# Substitutions in a three-helix minibinder against a condensin subunit 1 surface

The binding site poses a mixed chemical problem. Its helices present a broad, greasy surface rich in aromatic rings, while basic and acidic side chains are scattered among and around those rings. A binder has to cover the first without mishandling the second. The target is the condensin complex subunit 1 C-terminal domain-containing protein from Euteleostomi; condensin helps compact chromosomes for cell division. Structures and binding effects alike are predicted here, not measured, and may be wrong.

Target sequence: SLLQEEFVKWKGSLFFRFAQVLVDPDPSIASFVEFCLVHLLLKRNPVMFSQHFVECIFHFNGYEKHEKYNKFPQSEREKSLFSLKGNKNKEKRMKIYKFLLEHFTDEQRFNITTKISQNVLACFVDGLLPLDIDANHLLSDTFDILSCKAIKLSSMRSKPEEDIQVDDDEMAMASAVMQVAQKKLISQV

Starting binder sequence: SEEERRRREFRIKKKRAAEAMREILESVEEAAEESGDDDPEDLAEIYEMLKPGTKEFDEMFAKALAQ

Here is the predicted structure of the unmutated complex.
């Protein structure tokens, strides 16, 4: 628990810096960093991508006000040189998210839907995530992530039959929260 | 020659990757000091594998491009 969190701190910092470089315009650099992420870091910590995924949504939108999801903030130098904030960088942010999701197990993809709904969308619906320009962009990213095919369980894989009703209830709740959050965001235009 | 062009391109790509890695490692060291990271043995091992100019770095870079 606490010891595992401490052992992950430096790897988390390395994870976020490597993830940022995945969208480097030089394909040799991006490919090298991708190789390091998968074959060095993910091998050592197989839950690294899922463990940090929700913070990526805040981190790459520059949203630093969240009490929980700001463990690995960018330095002032990194903000000035490598910002991925804003609509102009949305395609790059989505490329990072999709890359990470492609390395999730089916269980991780299922669980991340609930985690996003509870820790991002429900907070917004309940007024605990104040809307500013950065929050608007991260919510837009969140809706697009939840719409990705990469986040859906494969149609024929792997729900344990004993969990089917519980999983359906969680999916129904996530879908309901998503719909309420979408309506709230649109009304605040 | 074509072989000479390929060797020159590989050297240029490796030099750029080395510069990018130096920047990444510098940022991680800065962040680790701020976070109070206390697992230096595992970090040192990863740093040696990623440090530009080492045999380990060159082997990893070559594997990444061959993939």
């Amino acid at each position: 628990s606490l010891l595992q969190e401490e052992f992950v701190k430096w790897k988390g910092s390395l994870f976020f810096r490597f993830a940022q470089v995945l969208v480097d315009p030089d394909p040799s650099i991006a490919s090298f960093v991708e190789f390091c992420l998968v074959h060095l870091l993910l091998k050592r910590n197989p839950v690294m991508f899922s463990q940090h995924f929700v913070e990526c949504i805040f981190h790459f939108n520059g949203y630093e006000k969240h009490e929980k999801y700001n463990k690995f903030p960018q330095s002032e130098r990194e903000k000035s040189l490598f910002s991925l904030k804003g609509n102009k960088n949305k395609e790059k942010r989505m490329k990072i998210y999709k890359f990470l999701l492609e390395h999730f197990t089916d269980e991780q993809r299922f669980n991340i839907t609930t985690k996003i709904s509870q820790n991002v969308l429900a907070c917004f619906v309940d007024g605990l995530l104040p809307l500013d320009i950065d929050a608007n962009h991260l919510l837009s990213d969140t809706f697009d992530i939840l719409s990705c095919k990469a986040i859906k369980l494969s149609s024929m894989r792997s729900k344990p039959e004993e969990d089917i009703q519980v999983d359906d209830d969680e999916m129904a709740m996530a879908s309901a929260v998503m719909q309420v959050a979408q309506k709230k965001l649109i009304s605040q235009v | 020659s074509e072989e000479e062009r390929r060797r020159r391109e590989f050297r240029i790509k490796k030099k750029r990757a080395a510069e990018a890695m130096r920047e990444i490692l510098e940022s991680v060291e800065e962040a680790a000091e701020e976070s109070g990271d206390d697992d230096p043995e595992d970090l040192a091992e990863i740093y040696e594998m990623l440090k530009p100019g080492t045999k380990e770095f060159d082997e990893m870079f070559a594997k990444a491009l061959a993939q």

The binder is a 67-residue minibinder. In the starting model, helix 1 lies along target residues L14, F18, V21 and I29, with R16 of the binder paired to D26 of the target. Helix 2 meets target W10, L40 and R44, placing D42 and E45 near the basic groups. Helix 3 covers target F32 and F35 with F57, M60, F61 and A64. Each mutant below is compared with the working design, meaning the best design so far.

1. The first mutant carries A to E at position 31, on helix 1. The alanine only grazes target S13 and R17. With the starting design as the baseline, this substitution is predicted to raise affinity for the target plainly, and it enters the working design. The new E31 forms a hydrogen bond to target S13, while the binder's S27 loses its hydrogen bond to target E78. A likely reason is that a longer, polar, acidic side chain suits a spot beside a serine and an arginine better than a small methyl group does.

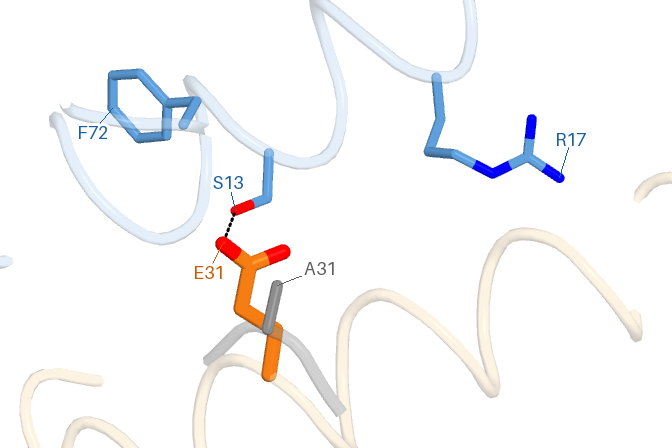
Close-up of A to E at position 31, with the old side chain in gray, the new one in orange and target residues S13, R17 and F72 in blue. Here and below, any dashes link polar atoms that lie close in one sampled model; only those that persist from model to model count as bonds in the text.

2. The second mutant carries I to L at position 24, in the middle of helix 1. The isoleucine packs against target R17 and F18. Note on I to L at position 24: it is predicted to weaken affinity for the target, and the working design stays as it was. The leucine keeps both of those contacts, and nearby V28 of the binder shifts from target S13 toward R17. The two side chains are equally greasy, so the loss probably reflects shape rather than polarity, though the contacts alone do not settle it.

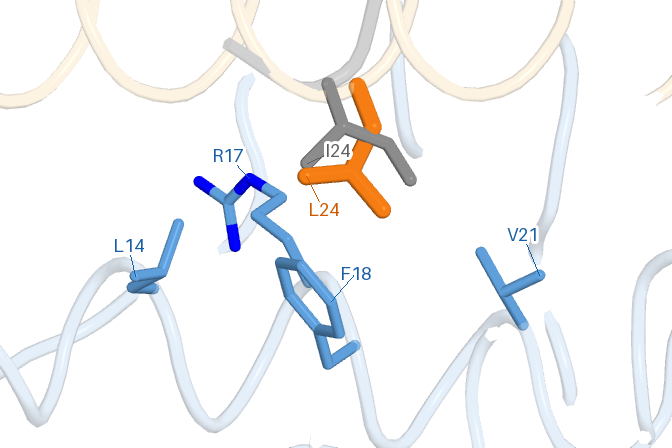
Close-up of I to L at position 24, with target residues L14, R17, F18 and V21.

3. The third mutant carries S to H at position 27, on helix 1. The serine sits lightly between target R17 and E78, a basic and an acidic residue. The binder is changed by this substitution, and what follows for binding is a predicted impairment; the serine is kept. The histidine makes only a slight contact with R17 and no longer reaches E78. The binder's S35 gains a contact with target K9, which evidently does not compensate. The larger ring seems to find no useful partner here.

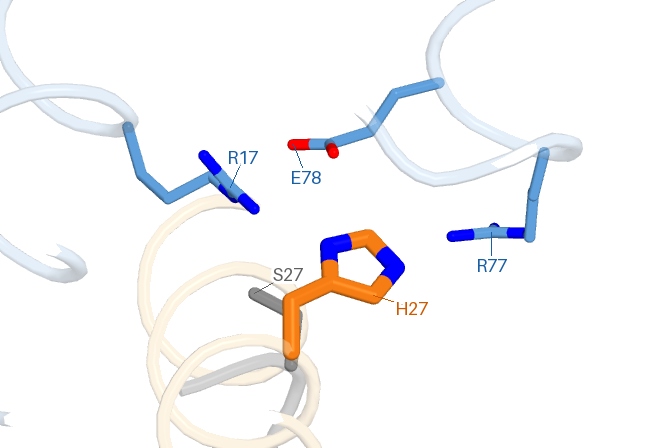
Close-up of S to H at position 27, with target residues R17, R77 and E78.

4. The fourth mutant carries L to F at position 43, on helix 2. The leucine makes only marginal contact with target W10. Predicted affinity for the target after L to F at position 43 is essentially unchanged, so the leucine remains in the working design. The phenylalanine does pack more firmly on W10, as expected of one aromatic ring beside another, and S35 of the binder again touches target K9. Why this fuller contact brings no predicted gain is not evident from the model.

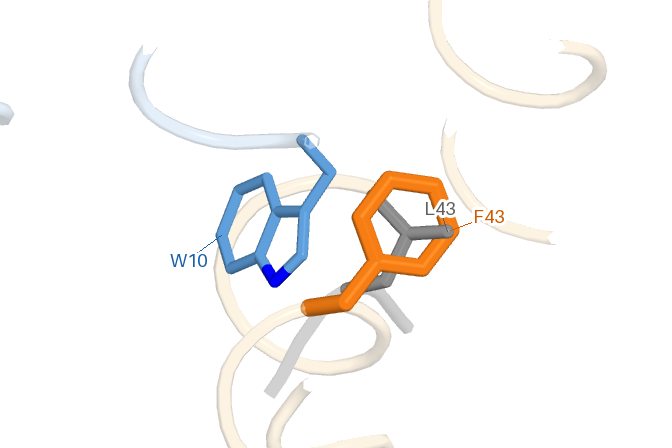
Close-up of L to F at position 43, with target residue W10.

5. The fifth mutant combines K to D at position 13 with E to D at position 31, both on helix 1. K13 packs against target S28, and E31 holds its hydrogen bond to target S13. With the working design as the baseline, the pair is predicted to lower affinity for the target, and neither substitution is kept. D13 contacts S28 and hydrogen-bonds to it, but brings a negative charge close to target D26. The shorter D31 only skims S13. Charge repulsion and lost reach may both contribute; the pair does not show which matters more.

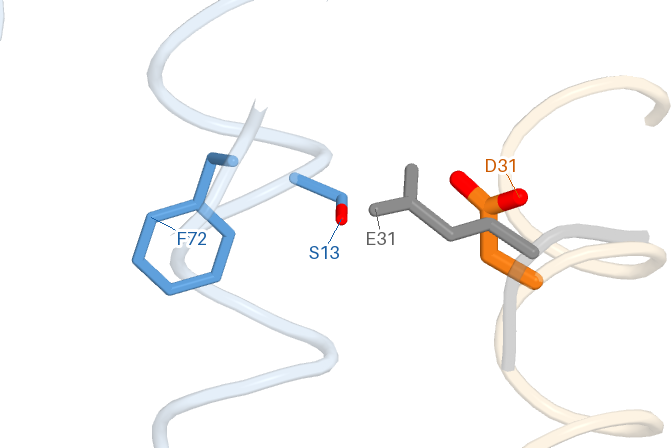
Close-up of E to D at position 31, with target residues S13 and F72.

6. The sixth mutant carries A to R at position 17, on helix 1. The alanine lies close to target I29 and F32 without pressing on either. Note on A to R at position 17: it is predicted to weaken affinity for the target by a large margin, and the alanine stays. The model no longer places the binder reliably, so no new contacts can be read. The likely problem is a long, charged side chain forced into a small space beside two greasy residues.

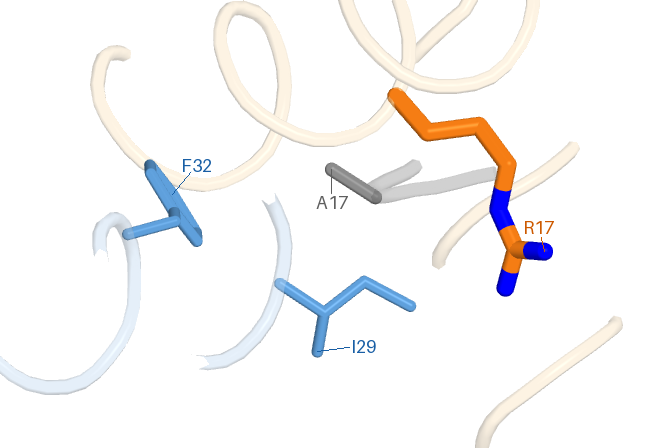
Close-up of A to R at position 17, with target residues I29 and F32.

7. The seventh mutant carries S to D at position 27, returning to the spot between target R17 and E78 that the serine touches only lightly. The binder is changed by this substitution, and what follows for binding is no clear net effect, by prediction; the serine is retained. D27 forms salt bridges with target R17 and R77, but it also sits near E78, which carries the same negative charge. Attraction and repulsion plausibly offset each other.

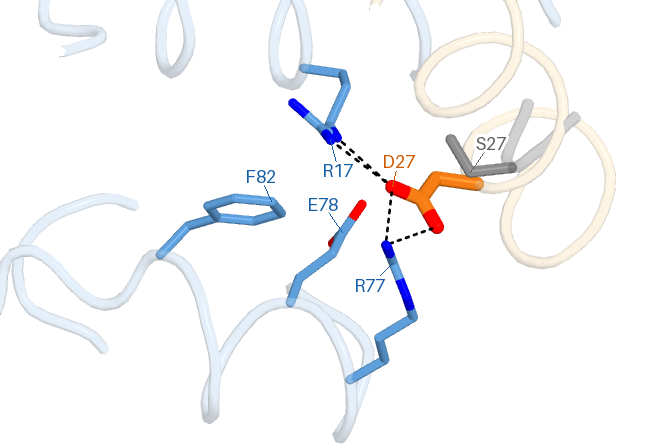
Close-up of S to D at position 27, with target residues R17, R77, E78 and F82.

8. The eighth mutant combines M to E at position 60 with A to K at position 64, both on helix 3. M60 packs on target F35, and A64 packs on target F32 and F35. Predicted affinity for the target after the two substitutions is greatly reduced, and both are dropped. The binding arrangement is not recovered with any confidence, so there are no new contacts to interpret. Two charged groups placed against aromatic rings are a probable cause, but the pair cannot say which does more harm.

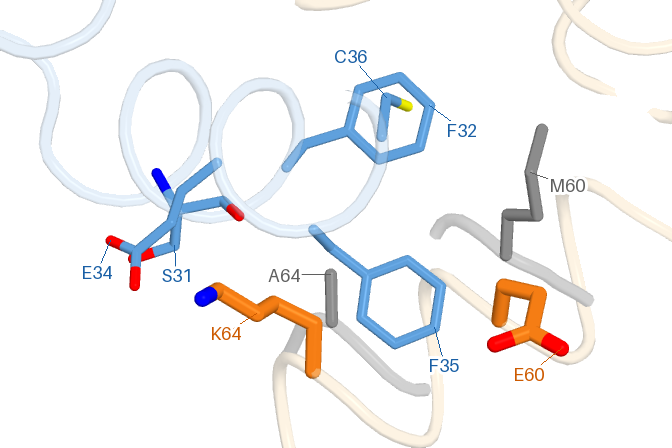
Close-up of M to E at position 60 and A to K at position 64, laid onto the earlier design's pose, with target residues S31, F32, E34, F35 and C36.

9. The ninth mutant carries L to D at position 65, near the end of helix 3. The leucine packs on target S28. With the working design as the baseline, this substitution is predicted to keep affinity for the target about level, and the leucine remains. D65 has no lasting contact with the target. Losing the leucine's contact therefore appears to cost little, which suggests that this position contributes only weakly.

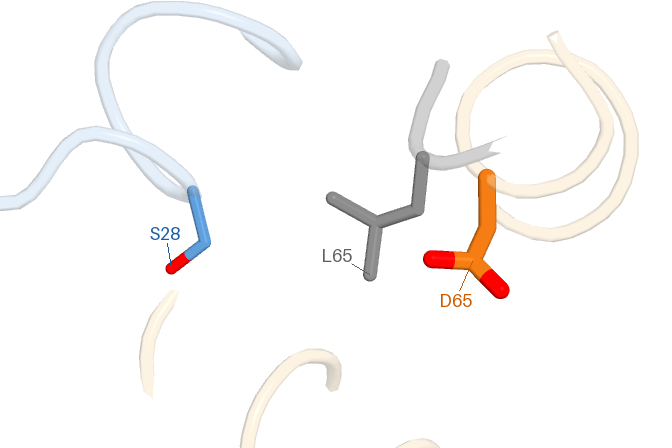
Close-up of L to D at position 65, with target residue S28.

10. The tenth mutant combines S to D at position 27 with D to E at position 42. S27 lightly touches target R17 and E78; D42, on helix 2, packs on target W10 and forms salt bridges with K11 and R44. Note on the pair: it is predicted to improve affinity for the target plainly, and both substitutions join the working design. D27 again bridges to target R17 and R77 despite nearby E78, while E42 keeps the bridge to K11 but not, in this model, the one to R44. Since S to D at position 27 makes no clear difference alone, the gain seems to need the glutamate, either by itself or in combination. The contacts do not explain how.

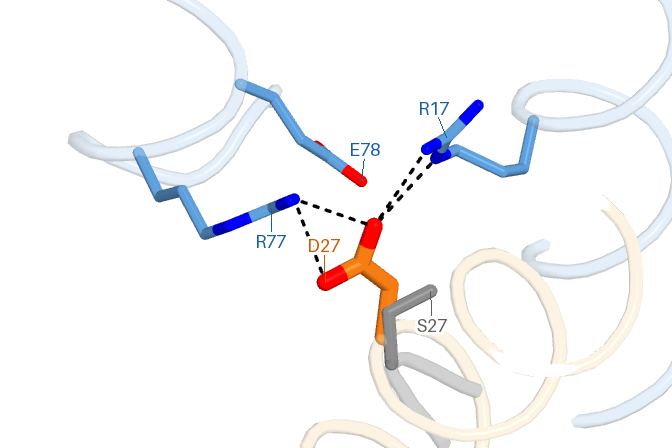
Close-up of S to D at position 27, with target residues R17, R77 and E78.

11. The eleventh mutant combines R to N at position 16 on helix 1 with F to L at position 57 on helix 3. R16 lies close to target D26 and I29, and F57 packs on target F32. The binder is changed by both substitutions, and what follows for binding is a large predicted impairment; neither is kept. No dependable placement of the binder remains. The pair removes a positive charge near an aspartate and an aromatic ring from an aromatic contact. Either loss could matter, and they are not separated.

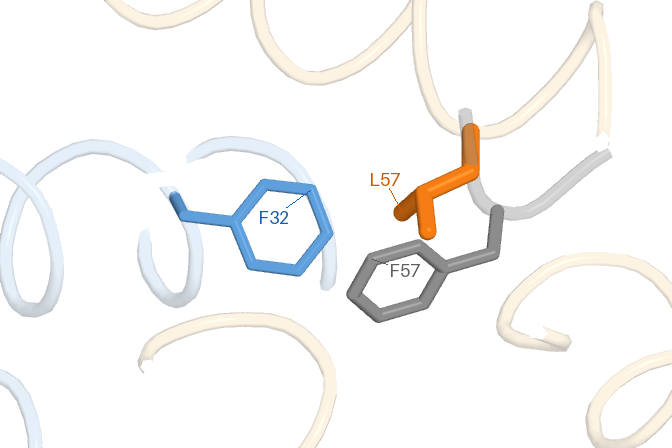
Close-up of F to L at position 57, with target residue F32.

12. The twelfth mutant carries L to F at position 43 once more, now in a working design that contains D27 and E42. Here the leucine already packs on target W10. Predicted affinity for the target after L to F at position 43 is improved, and the phenylalanine is carried forward. F43 packs on W10, E42 of the binder now does so too, and the binder's Y47 lets go of it. The same substitution made no clear difference earlier, so its benefit appears to depend on the surrounding residues.

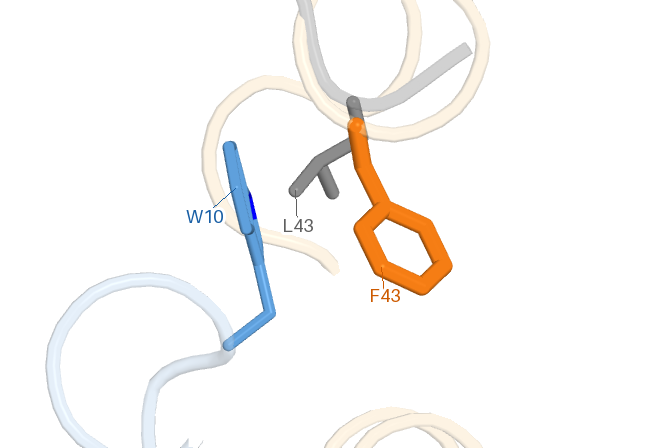
Close-up of L to F at position 43, with target residue W10.

13. The thirteenth mutant carries I to F at position 24, on helix 1. The isoleucine packs on target R17, F18 and V21. With the working design as the baseline, this substitution is predicted to lower affinity for the target by a large margin, and the isoleucine stays. F24 touches the same three residues, and E31 of the binder gains a salt bridge to target R17, but A20 loses its contact with target I29 and V28 loses S13. The bulkier ring may disturb its neighbours, though these shifts hardly account for so large a drop.

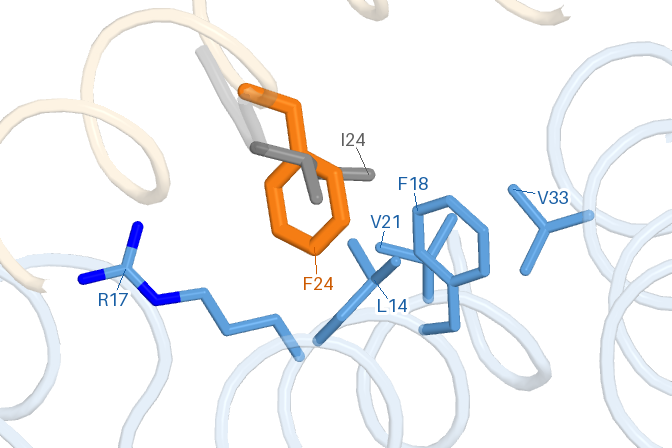
Close-up of I to F at position 24, with target residues L14, R17, F18, V21 and V33.

14. The fourteenth mutant combines D to M at position 37, in the loop between helices 1 and 2, with L to M at position 65 on helix 3. D37 has no lasting contact with the target, and L65 only brushes target S28. Note on the pair: it is predicted to improve affinity for the target, and both substitutions are adopted. M37 packs on target W10 and M65 on S28. The binder's G36 also gains a backbone-to-backbone hydrogen bond with target V8, and E31 a salt bridge with R17. Replacing an idle charge with a greasy side chain beside a tryptophan is a plausible source of the gain, but the two changes are not tested apart.

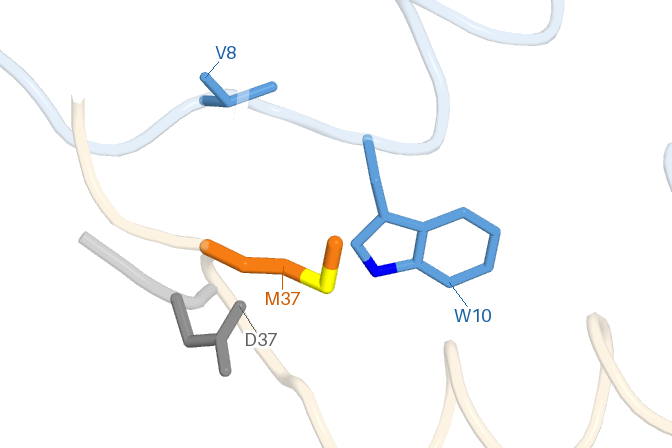
Close-up of D to M at position 37, with target residues V8 and W10.

15. The fifteenth mutant carries A to L at position 32, near the end of helix 1. The alanine barely meets target V8. The binder is changed by this substitution, and what follows for binding is no clear net effect, by prediction; the alanine is kept. L32 packs on target K9 and W10, but D27 of the binder loses its salt bridge with target R17 and V28 loses its contact with W10. New greasy contact and lost contacts elsewhere may roughly cancel.

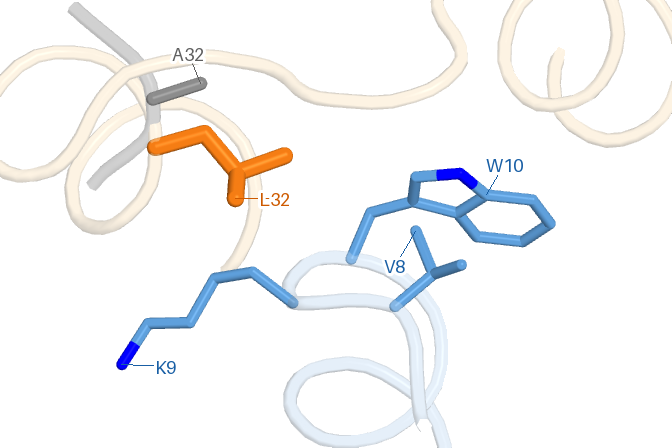
Close-up of A to L at position 32, with target residues V8, K9 and W10.

The overall best is the working design after the fourteenth mutant, carrying D27, E31, M37, E42, F43 and M65. It is predicted to bind far better than the starting design, and its modelled interface is confident.

Final binder sequence: SEEERRRREFRIKKKRAAEAMREILEDVEEEAEESGMDDPEEFAEIYEMLKPGTKEFDEMFAKAMAQ

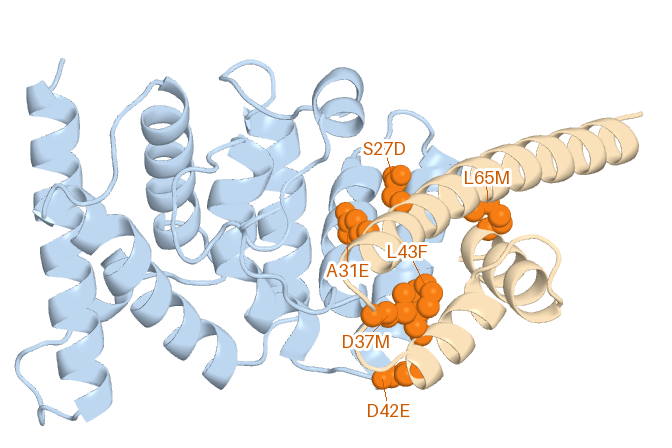
The whole final complex, with the target in pale blue, the binder in pale orange and the side chains that differ from the start shown as orange spheres.

What this target wants, as far as the predictions favor anything, is a greasy core with charges placed carefully around it. On helix 1, position 24 favors isoleucine over both leucine and phenylalanine, and position 17 favors a small residue over arginine beside target I29 and F32. Position 31 favors glutamate, which reaches target S13 and, in the final model, R17. Position 27 accepts aspartate near R17 and R77 but not histidine; aspartate's value shows only alongside glutamate at position 42.

Around target W10, the predictions favor phenylalanine at 43 in the later background, and probably methionine at 37, although that change came together with one at 65. Position 65 itself appears forgiving. On helix 3, the aromatic and greasy side chains facing target F32 and F35 are best left alone: charges at 60 and 64 together, and the loss of F57 together with R16, each go with a collapse of the predicted binding. Acidic groups suit the neighbourhood of target K11, R17, R44 and R77, but an added negative charge near D26 is best avoided, with the caution that K13 was changed only alongside E31.